# Interface edits in a nanobody designed against a DUF374 protein

The target is a DUF374 domain-containing protein from Gammaproteobacteria.

Target sequence: MKLFLNTLLMQKLAPTVIGMYVKVLHKTCTVHITGAEQLQAYIDAQQPMLPCYWHQQMTFAIDFLWGLCQQGVKASVLVSPSKDGDIGNAVLKKLGVGVLRGSAHRTGAVAMRDVYLTISKEKCSVGAAVDGPLGPAREAKIGVITLAQLSGAPIIPIANACNHKIHLNSWDNFFLPLPFSTIHTVIGKPLEVEKRMSTEQISELQQQLTDQLNQLSLQAEQQFD

Starting nanobody, numbered sequentially along the chain: QVQLVESGGGLVQAGGSLRLSCAASGYTGSVKAMGWFRQAPGKEREGVAAMSLDRRVMLYADSVKGRFTISRDKGKNTVYLQMDSLKPEDTATYYCAALRGLGLSPKNAQWGQGTQVTVSS

All structures and binding effects described here are computational predictions, not experimental measurements.

## Trial 1: R55Y

R55Y replaces a CDR2 arginine that rests against target His26 and Trp66 and forms a salt bridge with Asp63. The edit probably leaves the binder less tightly bound, according to the prediction. Tyr55 finds no lasting contact, perhaps because its rigid, uncharged ring suits the site poorly. The starting design remains the parent sequence, the best so far.

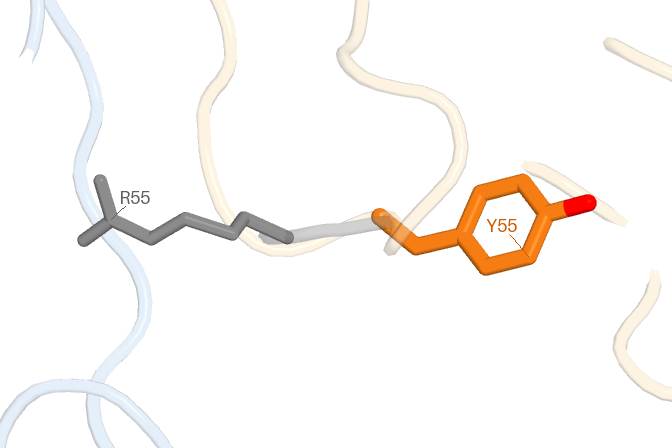
R55Y, with the old binder overlaid on the new pose; close-ups show old side chains in gray, new ones in orange and target residues, where near enough, in blue. The close-ups each come from a single predicted structure, whose polar contacts are dashed; the text follows the consensus of the predictions, so the two can differ.

## Trial 2: R55L and L104A

R55L removes the same arginine, while L104A shortens a CDR3 leucine lying against target Glu37. Once both are introduced, the predicted interaction persists essentially unaltered, and neither is kept. Leu55 only grazes target Trp66 and Ala104 has no stable partner. New contacts from neighboring binder residues to target Cys29 and His32 may compensate, so the salt bridge appears dispensable here.

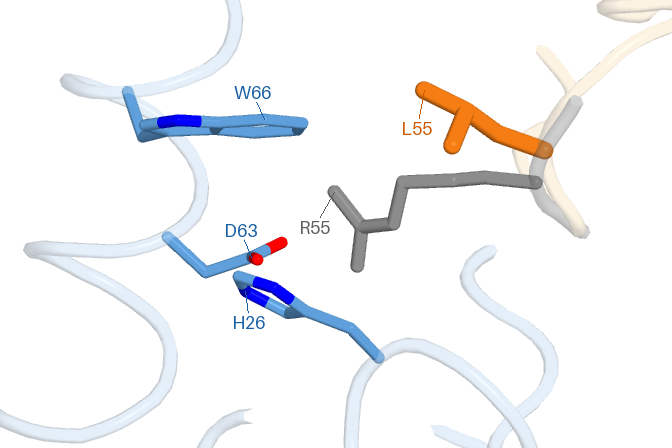
R55L with target His26, Asp63 and Trp66.

## Trial 3: V57D

V57D alters a CDR2 valine nestled against target Val31 and Ile33. Were the binder to take it on, the expected result would be a large loss of binding. No reliable complex emerges, plausibly because burying a carboxylate against hydrocarbon side chains is costly. Valine stays.

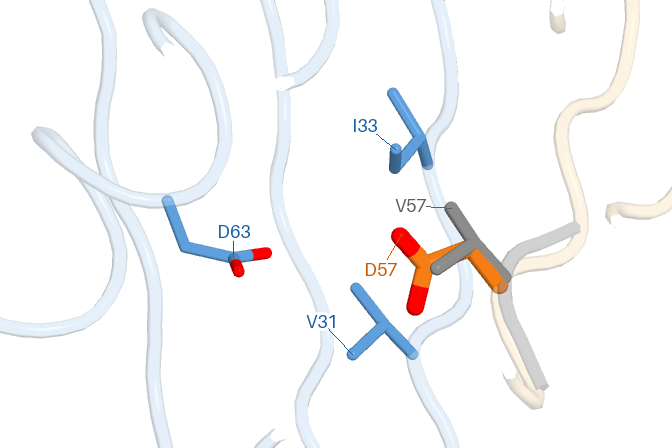
V57D with target Val31, Ile33 and Asp63.

## Trial 4: R55I and L59R

R55I removes the charged partner of target Asp63, and L59R replaces a CDR2 leucine touching target Ile33 and Ala36. The pair probably leaves the binder far less tightly bound in the model and is discarded. The binding geometry becomes uncertain. A charge on that nonpolar patch is a plausible cause, although neither edit is isolated.

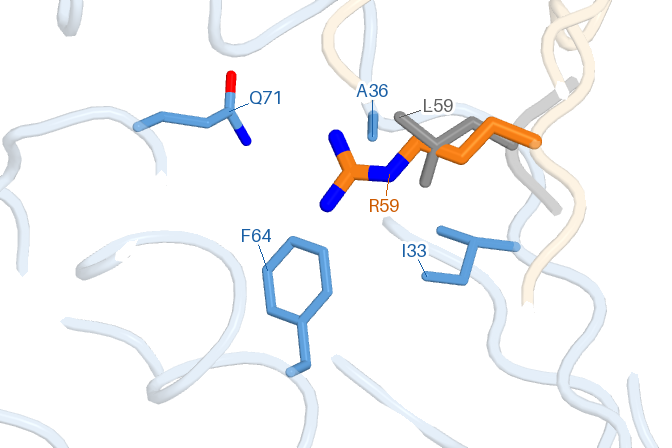
L59R with target Ile33, Ala36, Phe64 and Gln71.

## Trial 5: L102D and L104N

L102D changes a CDR3 residue whose backbone hydrogen-bonds to target Gln71, and L104N changes the leucine beside target Glu37. Once they are introduced, computed binding stays about the same, and the parent sequence stands. Asp102 disengages, while Asn104 meets target Gln71. Neither leucine seems to contribute much.

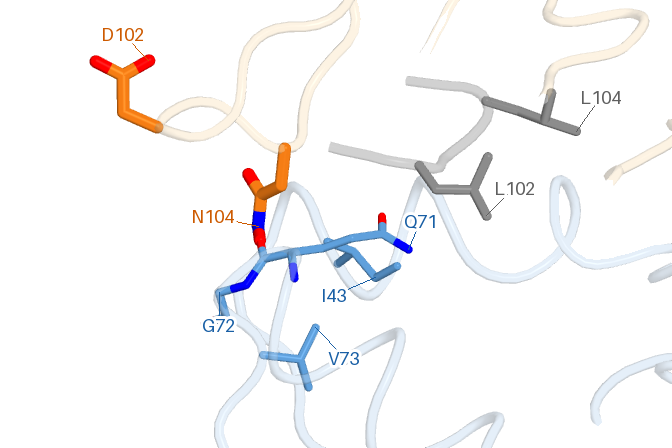
L102D and L104N with target Ile43, Gln71, Gly72 and Val73, the old binder overlaid on the new pose.

## Trial 6: R55Y and V57T

R55Y again replaces the salt-bridging arginine, and V57T adds polarity to the binder position touching target Val31 and Ile33. Were the binder to adopt both, the predicted result would be a loss of binding, so neither is retained. Tyr55 has no steady partner and Thr57 keeps only Ile33. Since R55Y is unfavorable alone, threonine need not be responsible.

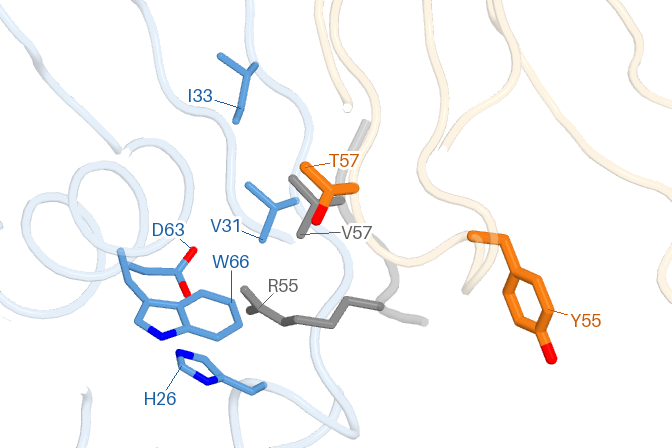
R55Y and V57T with target His26, Val31, Ile33, Asp63 and Trp66.

## Trial 7: L59K and G103I

L59K places a charge where leucine meets target Ile33 and Ala36, and G103I enlarges a CDR3 glycine that brushes target Gln71. Together they probably leave the binder with much lower predicted affinity, and both are dropped. The model cannot place the binder with confidence. Lysine may disrupt the nonpolar contact, or branched isoleucine may strain the loop.

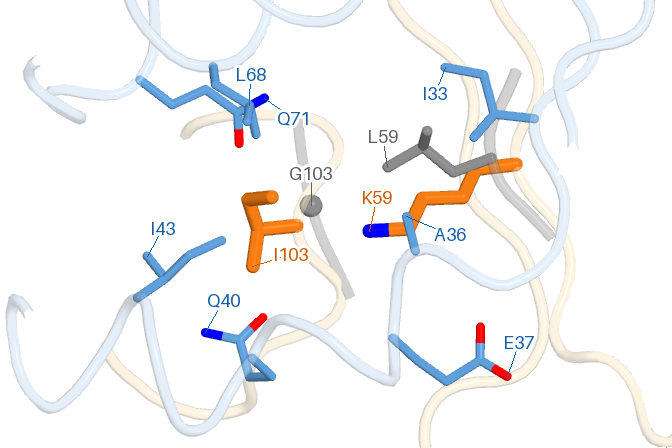
L59K and G103I with target Ile33, Ala36, Glu37, Gln40, Ile43, Leu68 and Gln71.

## Trial 8: M58I

M58I changes a CDR2 residue that pairs, backbone to backbone, with target Val31 and Ile33. Once it is introduced, the modelled interaction weakens greatly, so methionine stays. The backbone bonds survive, binder Val57 loses target Val31, and binder Ser105 gains hydrogen bonding to target Gln40. These modest shifts do not explain so large an effect.

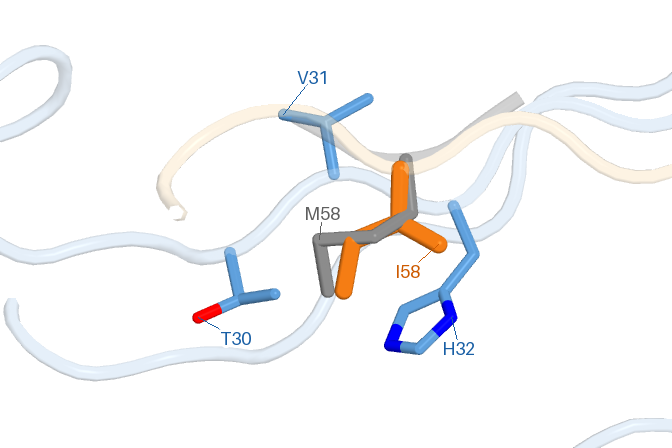
M58I with target Thr30, Val31 and His32.

## Trial 9: L59P and S105Y

L59P replaces the leucine against target Ile33 and Ala36, and S105Y enlarges a CDR3 serine touching target Gln40. Were the binder to take on both, a large loss of binding would be expected, and they are set aside. No dependable arrangement is found. Proline could distort the pairing strand, though tyrosine could also crowd the target.

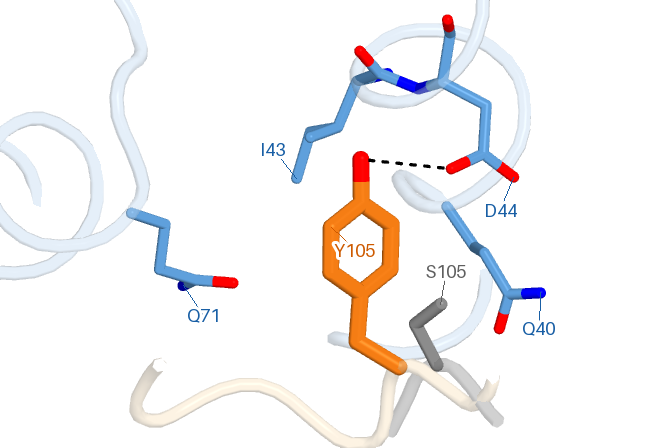
S105Y with target Gln40, Ile43, Asp44 and Gln71.

## Trial 10: L104D

L104D makes the binder residue beside target Glu37 acidic. It probably leaves the binder attached about as tightly in the prediction, and is not carried forward. Asp104 has no persistent contact, and binder Leu102 and Ser105 lose theirs, suggesting that this stretch of CDR3 adds little in the parent sequence.

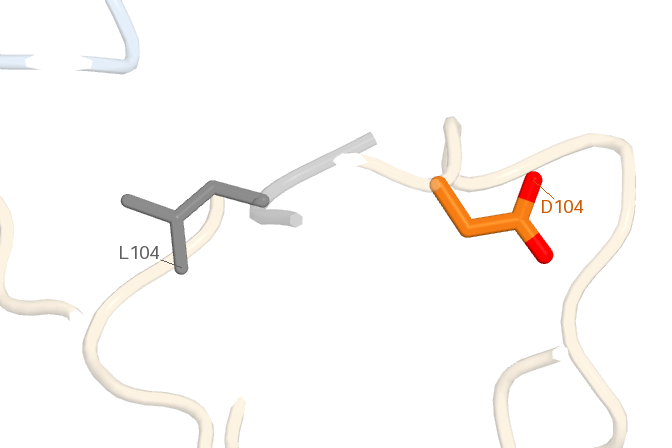
L104D, with the old binder overlaid on the new pose and no target residue near enough to draw.

## Trial 11: G101P

G101P replaces a CDR3 glycine that has no regular contact with the target. Once it is introduced, the predicted interaction strengthens greatly, and this variant becomes the parent sequence. Pro101 settles against target Gln71, although binder Val57 eases away from target Ile33. Proline may both supply contact surface and stiffen the loop in a useful shape.

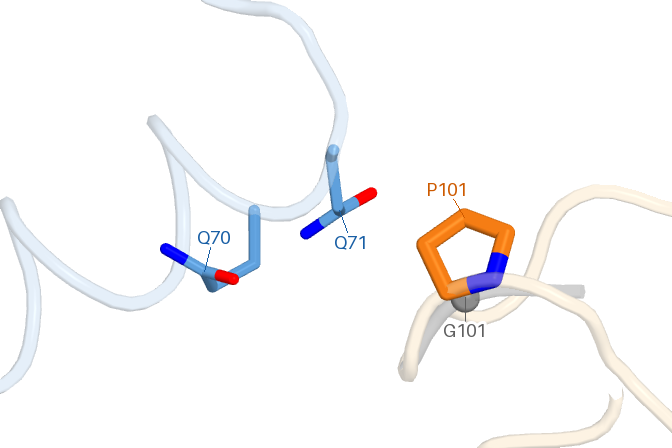
G101P with target Gln70 and Gln71.

## Trial 12: R55K and P101D

R55K shortens the binder side chain contacting target His26 and Asp63, while P101D removes the proline beside target Gln71. Were both adopted, the computed result would be a loss of binding, so the parent sequence is unchanged. Lys55 and Asp101 merely skim target Thr30 and Gln70, respectively. Binder Arg56 takes over the His26 contact and salt bridge, making the missing proline a likely, though unisolated, cause.

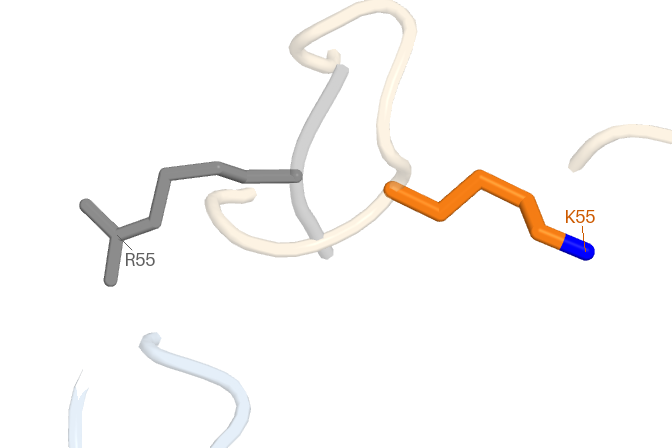
R55K, with the old binder overlaid on the new pose and no target residue near enough to draw.

## Trial 13: G103N

G103N gives an amide side chain to the binder glycine just reaching target Gln71. It probably leaves predicted binding about as tight as before, and is not kept. Asn103 hydrogen-bonds to Gln71, but binder Arg55 and Tyr60 lose contact with target His26 and Thr34, respectively, perhaps cancelling the gain.

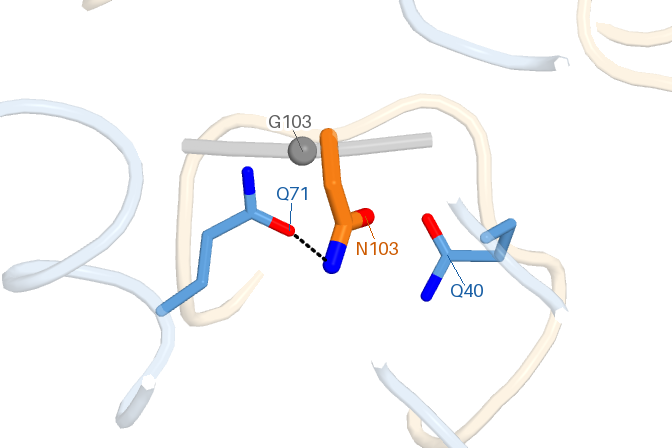
G103N with target Gln40 and Gln71.

## Trial 14: G103N and L104F

G103N, near target Gln71, now accompanies L104F, which replaces the leucine against target Glu37. Once both are introduced, the modelled interaction strengthens, and they enter the parent sequence. Asn103 lies against target Gln40 and Gln71, hydrogen-bonding to the latter. Phe104 retains Glu37, and the backbones of Phe104 and Ser105 bond to Gln40.

The gain comes despite binder Arg55 losing its salt bridge. Because G103N alone changes little, phenylalanine appears to matter, possibly by seating the loop against the target helix, but it may need asparagine's help.

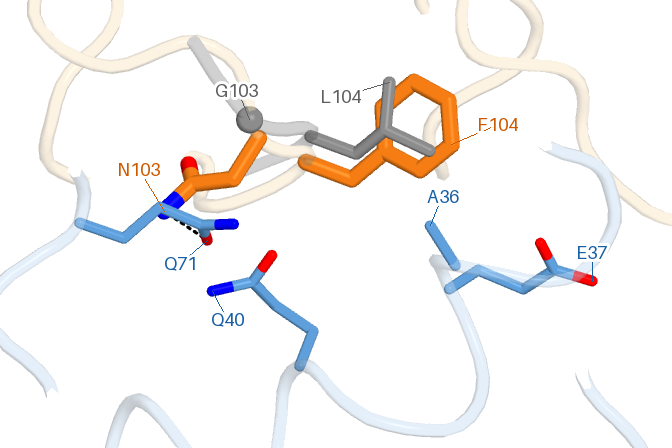
G103N and L104F with target Ala36, Glu37, Gln40 and Gln71.

## Trial 15: G29S and F104L

G29S changes a CDR1 glycine with no stable target contact, and F104L removes the ring beside target Glu37. Were the binder to take on both, the predicted result would be a loss of binding, so both are rejected. Ser29 remains unengaged. Leu104 still touches Glu37, but the backbone bonds to target Gln40 disappear, supporting a positioning role for phenylalanine, although G29S may contribute.

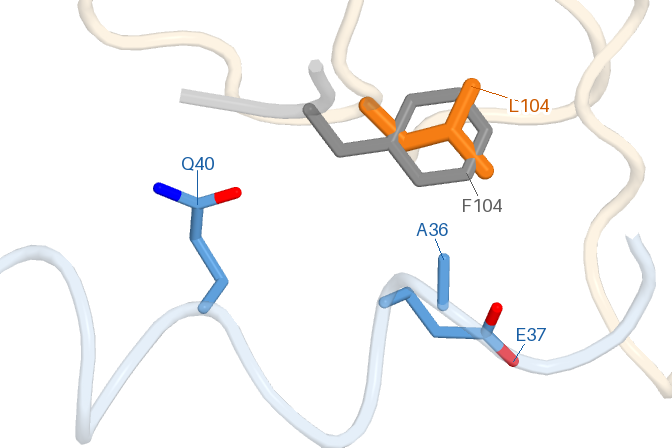
F104L with target Ala36, Glu37 and Gln40.

## Trial 16: L59P and F104N

L59P removes the leucine touching target Ile33 and Ala36, and F104N replaces the residue engaging target Glu37 and Gln40. The pair probably leaves the binder far less tightly bound in the model, and is discarded. No credible complex forms. Asn104 was tolerated earlier, whereas every variant lacking Leu59 has fared badly, which casts more suspicion on proline.

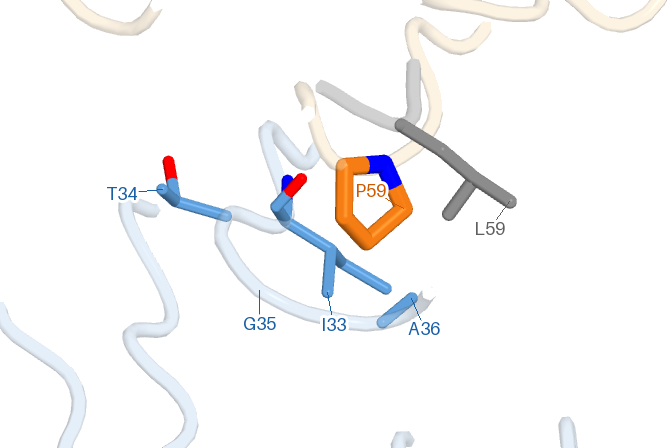
L59P with target Ile33, Thr34, Gly35 and Ala36, the variant overlaid on the earlier design's pose.

## Trial 17: D54G and V57L

D54G removes a CDR2 side chain with no lasting target contact, and V57L lengthens a valine now only lightly touching target Val31 and Ile33. Once both are introduced, the predicted interaction strengthens, and they are kept. Leu57 fits against both residues, Gly54 remains unengaged, and binder Arg55 regains target His26 and Asp63. Leucine's reach may fill the patch, while glycine may relax the loop or relieve charge repulsion; their contributions cannot be separated.

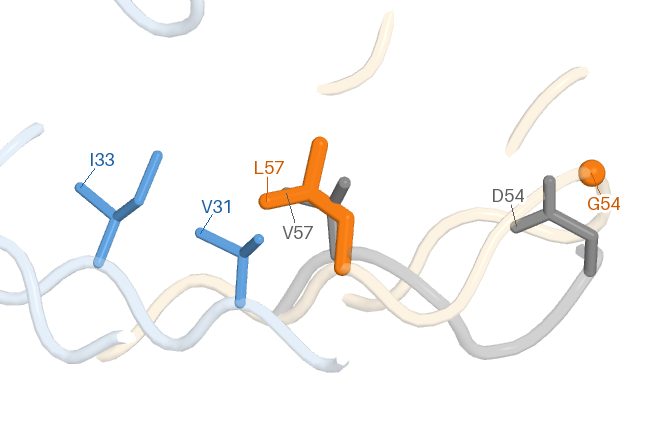
D54G and V57L with target Val31 and Ile33.

## The resulting design and the target's preferences

The best design carries D54G, V57L, G101P, G103N and L104F. It has a confidently modelled interface and is predicted to bind far better than the starting nanobody.

Final sequence: QVQLVESGGGLVQAGGSLRLSCAASGYTGSVKAMGWFRQAPGKEREGVAAMSLGRRLMLYADSVKGRFTISRDKGKNTVYLQMDSLKPEDTATYYCAALRPLNFSPKNAQWGQGTQVTVSS

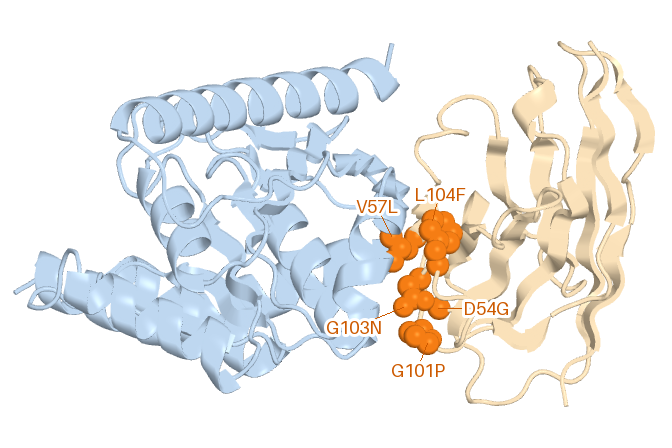
The final complex, with the target pale blue, the binder pale orange and side chains differing from the start as orange spheres.

The predictions favor an interface built on backbone pairing between binder Arg56, Met58 and Tyr60 and the target segment from Val31 to Gly35. Nonpolar side chains, here leucines at binder positions 57 and 59, suit target Val31 and Ile33, and methionine is preferred at 58. Binder Arg55 complements target Asp63, although its salt bridge is not essential.

In CDR3, the predictions favor proline at 101 against target Gln71, and an amide at 103 combined with an aromatic ring at 104 to engage target Glu37, Gln40 and Gln71. Binder Ser105 adds hydrogen bonds to target Gln40 and Asp44.

The clearest substitutions to avoid are tyrosine at binder position 55, aspartate at 57 and isoleucine at 58. Charge or proline at 59 also looks unfavorable, though each was tested only alongside another edit.